A glutamate within reach of two binder arginines marks this site, a helical surface on an Hpt domain-containing protein from Pacificibacter where acidic side chains lie beside hydrophobic ones. The structures and outcomes described here are predictions from a structural model, plausible but not verified by measurement.

The target sequence is: MINKKHSQTAIEQKLAQTLERTKQRFIVDLNHKIAEIETIQILIQNETERQNALARLAFITHRFSGIAATLGLQSIGDCAAEIEQQIASFIQTPTQLSILSGRIEKLLDLMEDAIVKAL

The starting design, a 69-residue minibinder, is: HVLSEEERREKSYKRRRRIILVLAKLAVKNDPSEKPFYEALVKSFYQTAPPSHEELKEMLDEVQKILDQ

This is the structural model for those sequences.
Amino acid sequence: MINKKHSQTAIEQKLAQTLERTKQRFIVDLNHKIAEIETIQILIQNETERQNALARLAFITHRFSGIAATLGLQSIGDCAAEIEQQIASFIQTPTQLSILSGRIEKLLDLMEDAIVKAL
Amino acid sequence: HVLSEEERREKSYKRRRRIILVLAKLAVKNDPSEKPFYEALVKSFYQTAPPSHEELKEMLDEVQKILDQ
Repeated sequence: MINKKHSQTAIEQKLAQTLERTKQRFIVDLNHKIAEIETIQILIQNETERQNALARLAFITHRFSGIAATLGLQSIGDCAAEIEQQIASFIQTPTQLSILSGRIEKLLDLMEDAIVKAL
Repeated sequence: HVLSEEERREKSYKRRRRIILVLAKLAVKNDPSEKPFYEALVKSFYQTAPPSHEELKEMLDEVQKILDQ
């Protein structure tokens, strides 16, 4: 009896600790991605840097569309998929770049909201 | 719509300010045993702060003072 109660309490404490560490890592990871995407926002406005920055963004958004569904973050995943698809269709005009910039701002807002809600 | 560089910088500042203020609130409100976790999160946000935005640097310093209570 005492051994079972101790084991059950120890399991519950370990699960709570694991969930808190997972939450902390999720928040840190999202914040680092926000910073990287904000850097990309600056770089895509420079014609010399644009293609490399778009490649970086495509990589980030590809991973988000896979990971976000697993974490129950459907709106982030959907927005990331739109960005990835737009990059794959090539961005050539100021109008296309403007649409992408709006999608990037939407993604950043969704990521911020996810962090705030997790806290 | 396309943001100017100044508008983009202001949105970036506001985004980070919102997240950091929530962290500071949790660090002060919660169990002292959780304080190191929130301090680690504040340090992570400090390392990603735009280096040229002086208001964000001042806010991170104020958050750290709150955490040191």

The binder's first helix supplies most of the initial interface. Its Arg8, Lys11, Ser12, Arg15, Arg16 and Arg18 face a stretch of the target that includes Glu38, Glu105, Asp109 and Glu112, while its Ile19, Val22 and Leu26 meet the target's Ile115, Val116 and Leu119. Each trial is built on and compared with the baseline, the best design so far. Edits always refer to binder residues.

In the first trial, His1Tyr + Lys11Glu + Ser12Asn + Arg15Lys is expected to weaken binding greatly. The variant has no reliable placement on the target. In the baseline, Lys11 forms salt bridges with the target's Glu105 and Asp109, and Arg15 reaches these as well as Glu38 and Glu112. A glutamate at position 11 would face like charges, and lysine offers fewer hydrogen-bond donors than arginine, though neither effect is isolated.

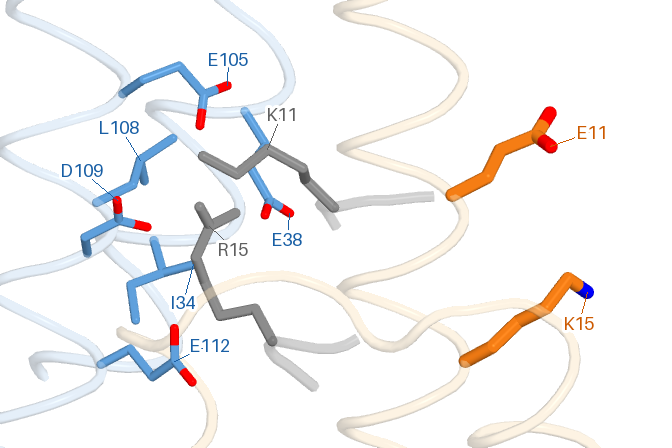
Arg15Lys and Lys11Glu laid onto the earlier pose near target Glu38, Glu105, Asp109 and Glu112, with old side chains gray, new ones orange and target residues blue. Only one of the repeated predictions is pictured each time, with dashes for its possible hydrogen bonds; the description keeps to bonds found in a majority of the models.

Glu5Asp + Ile19Asp leaves the predicted hold on the target far looser, again without a dependable pose. Glu5 has no lasting contact, whereas Ile19 rests against the target's Glu112 and Ile115. Placing a carboxylate between an acid and a hydrophobic side chain is the likelier cause.

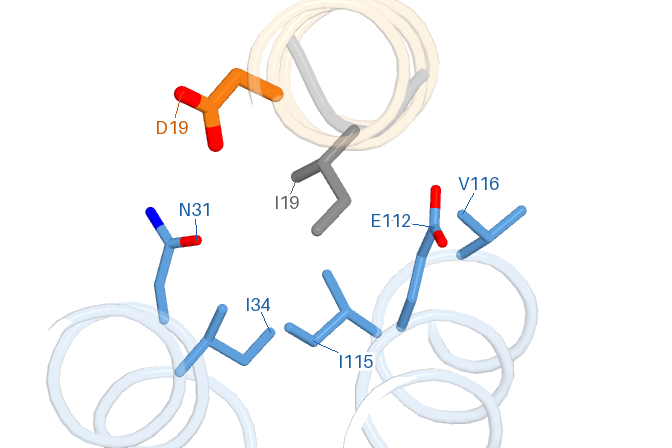
Ile19Asp with target Asn31, Ile34, Glu112, Ile115 and Val116.

The Arg18Ile + Ala24Gly + Leu41Ile + Val42Leu variant is predicted to bind worse. Isoleucine keeps the packing of Arg18 against the target's Glu112 and Val116 but cannot form its salt bridges to Glu112 and Asp113. The other edited positions have little or no contact, although glycine may destabilize the first helix. The binder shifts and its Ile19 leaves target Ile115, so the loss has several possible sources.

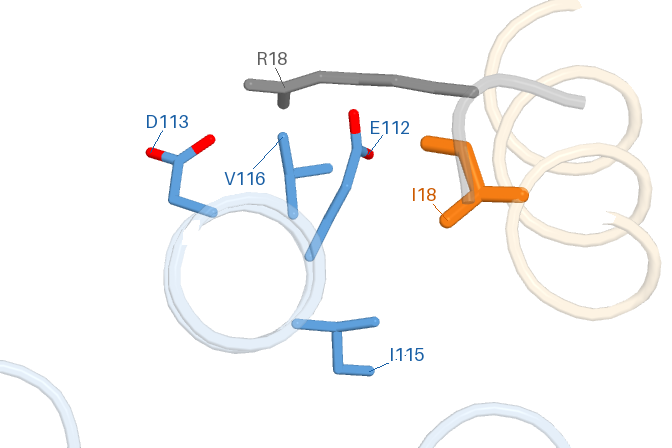
Arg18Ile with target Glu112, Asp113, Ile115 and Val116.

Where Ser12Asp + Leu23Trp is made, predicted affinity drops steeply, and no convincing pose emerges. Ser12 hydrogen-bonds to the target's Glu38, which an aspartate would tend to repel. Leu23 has no steady contact, but a bulky indole there might crowd the interface.

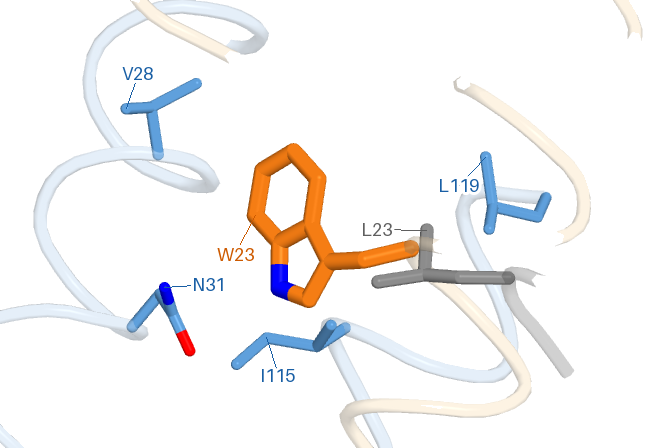
Leu23Trp with target Val28, Asn31, Ile115 and Leu119.

For Lys11Arg, the model expects binding to hold about level. Arginine retains the salt bridges to the target's Glu105 and Asp109, while the packing against Glu105 lapses. Either long cation appears to serve, and the baseline keeps its lysine.

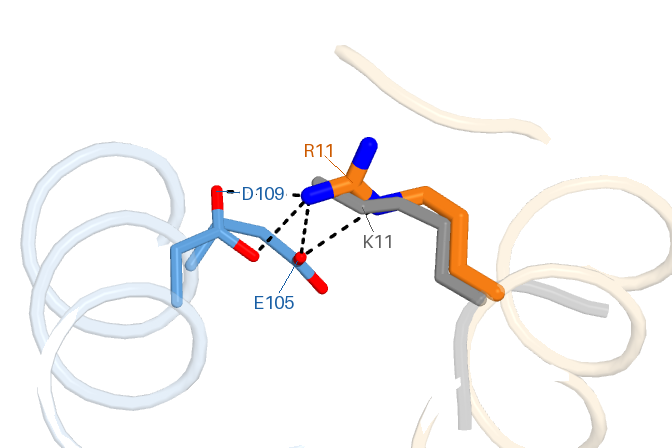
Lys11Arg with target Glu105 and Asp109.

Arg8Asn is expected to weaken binding. Arg8 lies along the target's Gln41 and Ile42, which the shorter asparagine only grazes, and the binder's Leu3 also loses contact with target Glu105. Reach seems to matter at this end of the helix.

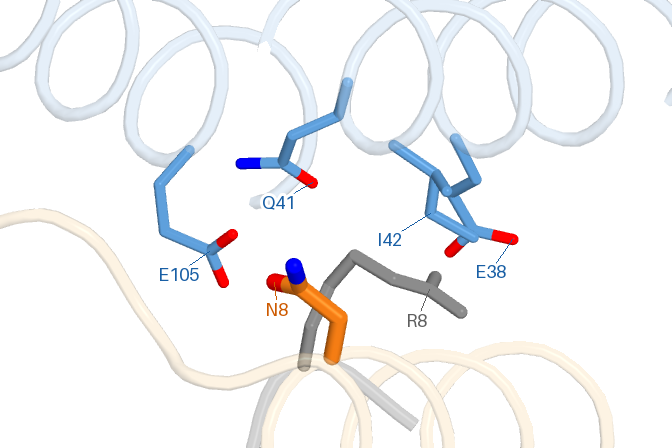
Arg8Asn with target Glu38, Gln41, Ile42 and Glu105.

Leu3Arg makes the modelled hold tighter and gives a new baseline. Leu3, in the N-terminal loop, sits against the target's Glu105, yet the arginine finds no stable partner. Instead the binder resettles, bringing Gln64 and Leu67 of its third helix onto the target's His32 and Val28. The gain may come from this broader footprint, though the local contacts do not explain the movement.

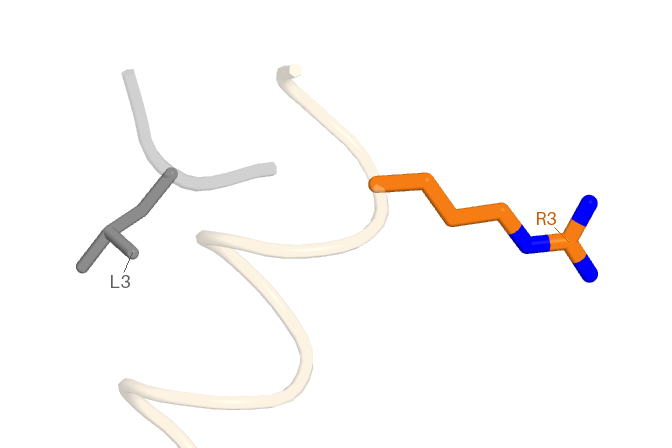
Leu3Arg, with the old binder laid onto the new pose and no target residue near enough to draw.

Made on this baseline, the Lys11Arg variant is predicted to bind about equally well. Arginine reproduces both the salt bridges to the target's Glu105 and Asp109 and the packing on Glu105. Charge again seems to count for more than the shape of the side chain, and the edit is not kept.

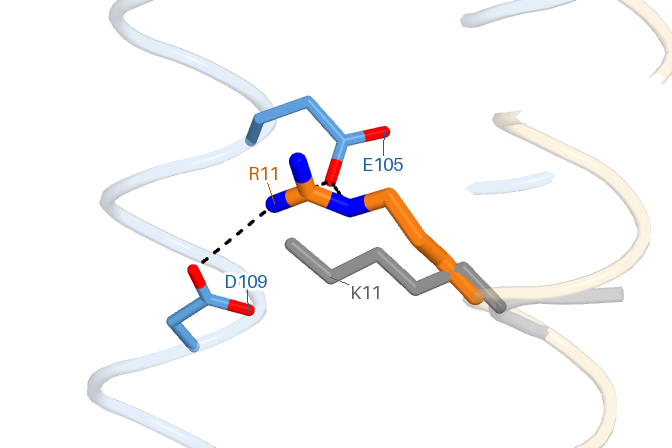
Lys11Arg beside target Glu105 and Asp109.

With Ser12Met + Ile19Val, computed affinity falls sharply. Methionine touches the target's Glu38 but cannot replace the serine's hydrogen bond. Valine keeps the contacts that Ile19 now makes with target Asn31 and Ile115, though with less bulk. The pose changes, and the binder's Leu60 and Gln64 come away from target Asn31 and His32. Either edit could be responsible.

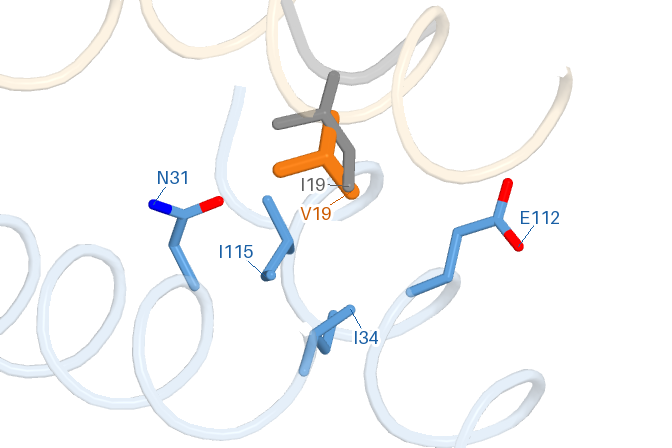
Ile19Val with target Asn31, Ile34, Glu112 and Ile115.

For Arg18Val, the model expects binding to fall a long way. Valine scarcely reaches the target's Glu112 and Val116, and the salt bridges to Glu112 and Asp113 disappear. The binder's Arg16, Ile19 and Val22 also lose contacts, which new ones from Lys29 and His53 apparently fail to offset.

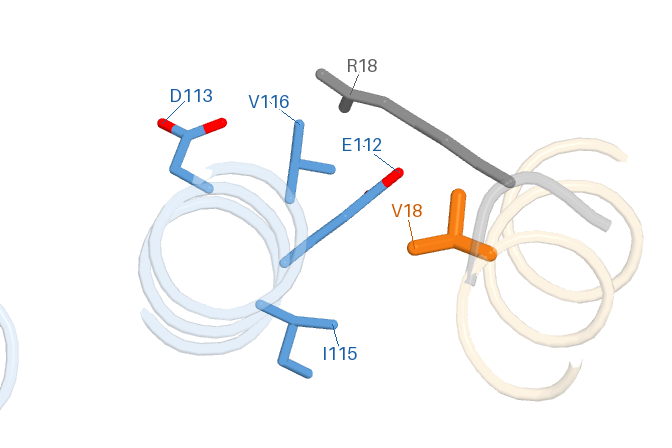
Arg18Val with target Glu112, Asp113, Ile115 and Val116.

Arg18Gln is likewise expected to weaken binding greatly. Although longer than valine and polar, glutamine also only brushes the target's Glu112 and Val116, and the binder's Arg16 again parts from target Glu38. In this baseline, the charge and length of Arg18 seem to help seat the first helix.

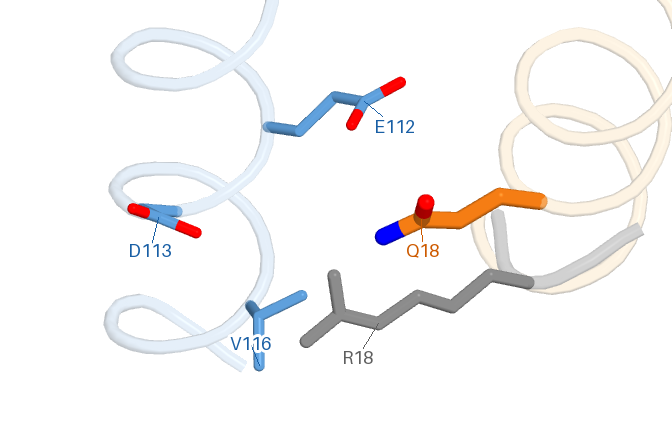
Arg18Gln with target Glu112, Asp113 and Val116.

Arg8Tyr + Ser12Asp + Leu26Ile + Leu67Glu leaves the predicted hold much looser. Tyrosine keeps the target's Gln41 and trades Ile42 for Glu105, and isoleucine stays on Leu119. Asp12, however, puts a negative charge beside target Glu38 in place of a hydrogen bond, and Glu67 gives up the leucine's contact with target Val28. Both are plausible costs in the shifted complex.

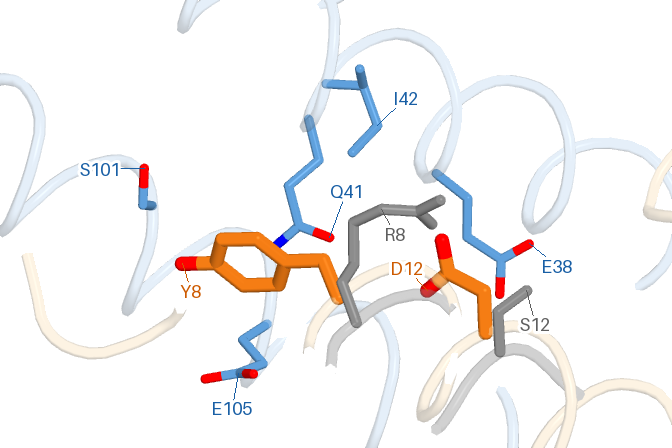
Arg8Tyr and Ser12Asp with target Glu38, Gln41, Ile42 and Glu105.

The Leu67Phe variant is predicted to bind far worse. Phenylalanine does not take over the leucine's contact with the target's Val28, and as the binder moves, its Leu60, Gln64 and Asp68 lose target Asn31, His32 and Arg25, respectively. Hydrophobicity alone is apparently insufficient, and the third helix may depend on the leucine's particular fit.

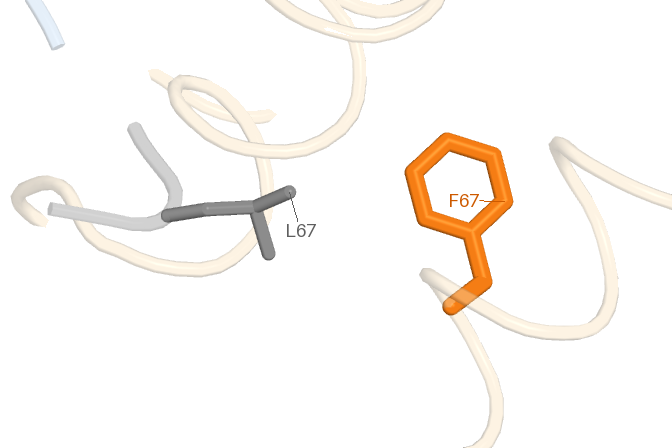
Leu67Phe, with the old binder laid onto the new pose and no target residue within drawing range.

Where Arg15Tyr + Arg18Lys + Ile19Glu + Lys25Ala is made, modelled affinity plunges, and the binder has no trustworthy pose. Lysine preserves the charge at position 18, and Lys25 has no regular contact to lose. Tyrosine, however, removes the cation amid the target's acids, and glutamate adds an anion where Ile19 meets target Asn31 and Ile115. These two edits are the likeliest contributors.

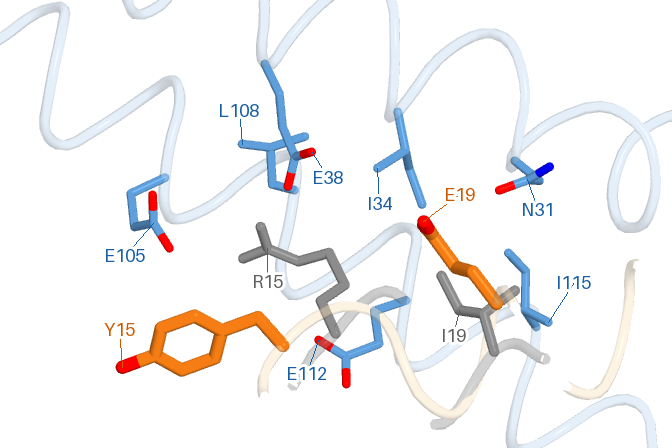
Arg15Tyr and Ile19Glu laid onto the earlier pose near target Glu38, Glu105, Glu112 and Ile115.

For Arg3Tyr + Lys11Arg + Arg18Ala + Leu26Trp, the model expects binding to rise, and all four edits enter the baseline. Tyr3 rests on the target's Glu105, where Arg3 had no lasting contact, and Arg11 maintains the salt bridges to Glu105 and Asp109. Trp26 covers target Leu119 as the leucine did and adds a hydrogen bond to its backbone. Ala18 forfeits the arginine's salt bridges, so these are dispensable in this shifted pose. The new aromatic contacts may compensate, but no single edit can be credited.

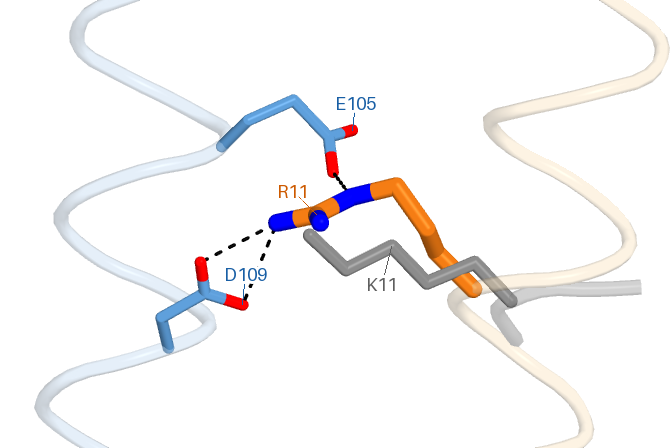
Lys11Arg with target Glu105 and Asp109.

Arg15Thr is expected to weaken binding severely, and no credible pose remains. In the baseline, Arg15 lies against the target's Ile34, Leu108 and Glu112 while pairing with Glu38, Glu105 and Asp109. Short, neutral threonine can supply neither reach nor charge, and this single edit suggests that the arginine anchors the interface.

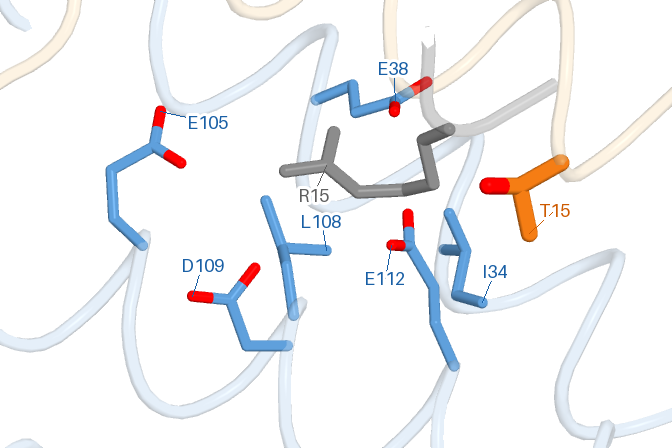
Arg15Thr with target Ile34, Glu38, Glu105, Leu108, Asp109 and Glu112.

Leu41Ile + Phe45Leu tightens the predicted hold, and both edits are carried forward. In the binder's second helix, Leu41 touches the target's Val28, Asn31 and Leu119, and Phe45 touches Asn31, but neither replacement keeps a steady contact. As the binder shifts, its Arg15 regains a salt bridge to target Glu112, Val22 meets Ile115, and Leu23 moves from Leu119 to Asn31. Withdrawing the second helix may let the first sit better.

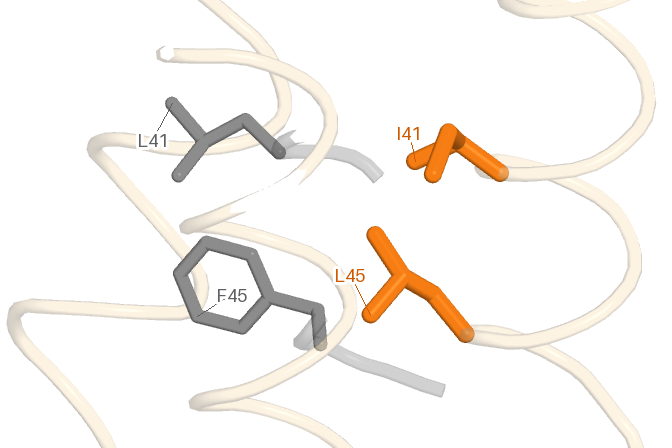
Leu41Ile and Phe45Leu, with the old binder laid onto the new pose and no target residue close enough to show.

The His1Asn + Arg8Tyr + Arg11Asn + Gln64Arg variant is expected to bind much worse, and its placement is uncertain. His1 hardly meets the target, but Arg8 lies on its Gln41 and Glu105, Arg11 pairs with Glu105 and Asp109, and Gln64 hydrogen-bonds to Asn31 and the backbone of Val28. Removing cations from the acidic region and replacing a well-fitted amide could each be costly.

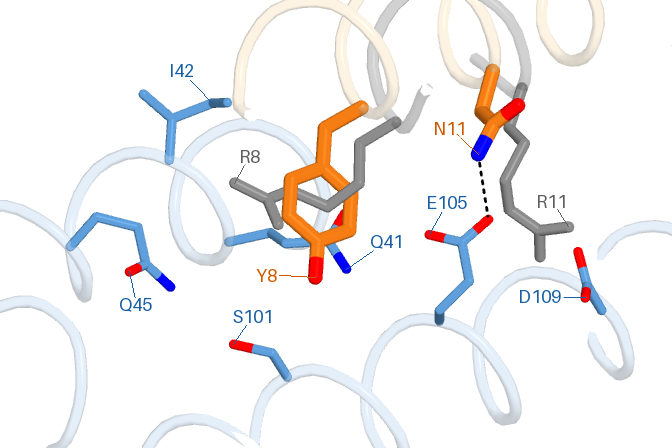
Arg8Tyr and Arg11Asn with target Gln41, Ile42, Glu105 and Asp109.

With Ser12Thr + Arg15Thr + Leu23Val + Asp68Trp, predicted affinity drops heavily, and the model cannot place the binder with confidence. The edits put at risk the hydrogen bonds from Ser12 to target Glu38 and from Asp68 to target His32, along with the packing of Leu23 on Asn31 and Ile115. Since Arg15Thr alone had the same predicted effect earlier, little can be inferred about the other three.

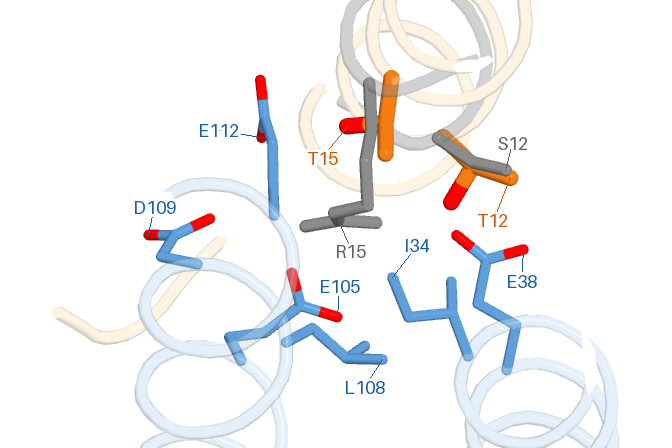
Arg15Thr and Ser12Thr laid onto the earlier pose near target Glu38, Glu105, Asp109 and Glu112.

The best design overall carries Leu3Tyr + Lys11Arg + Arg18Ala + Leu26Trp + Leu41Ile + Phe45Leu. It has a confidently modelled interface and is predicted to bind far better than the starting design.

Its sequence is: HVYSEEERRERSYKRRRAIILVLAKWAVKNDPSEKPFYEAIVKSLYQTAPPSHEELKEMLDEVQKILDQ

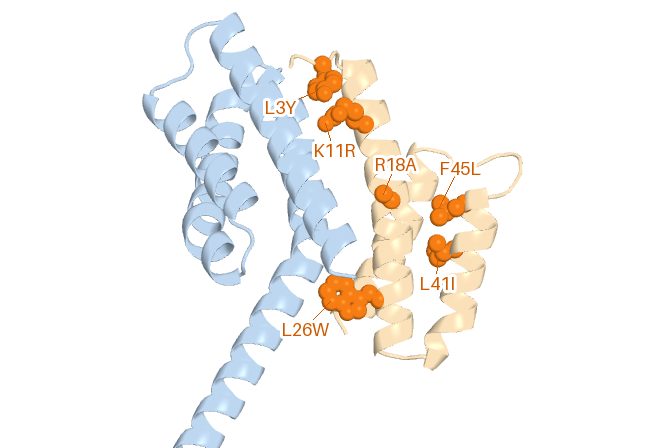
The final complex, with the target pale blue, the binder pale orange and the side chains that differ from the start as orange spheres.

Against this target, the predictions favor long cations facing the acidic region: above all arginine at binder position 15, with lysine or arginine at 11, and arginines at 8 and 16. A small hydrogen-bond donor at 12 appears to suit target Glu38. Further along the helix, they favor hydrophobic side chains at binder positions 19, 22, 23 and 26 around target Ile115, Val116 and Leu119. The third helix adds a second footing through Gln64 and Leu67 near target Val28, Asn31 and His32, while the second helix need not touch the target.

The predictions disfavor shortening Arg8 or Arg15 and replacing Leu67 with phenylalanine. Acids at binder positions 11, 12 and 19 also look best avoided, although they appear only alongside other edits. Position 18 depends on context: replacing its arginine alone is predicted to be costly, yet alanine is accommodated in a design that also carries Tyr3, Arg11 and Trp26.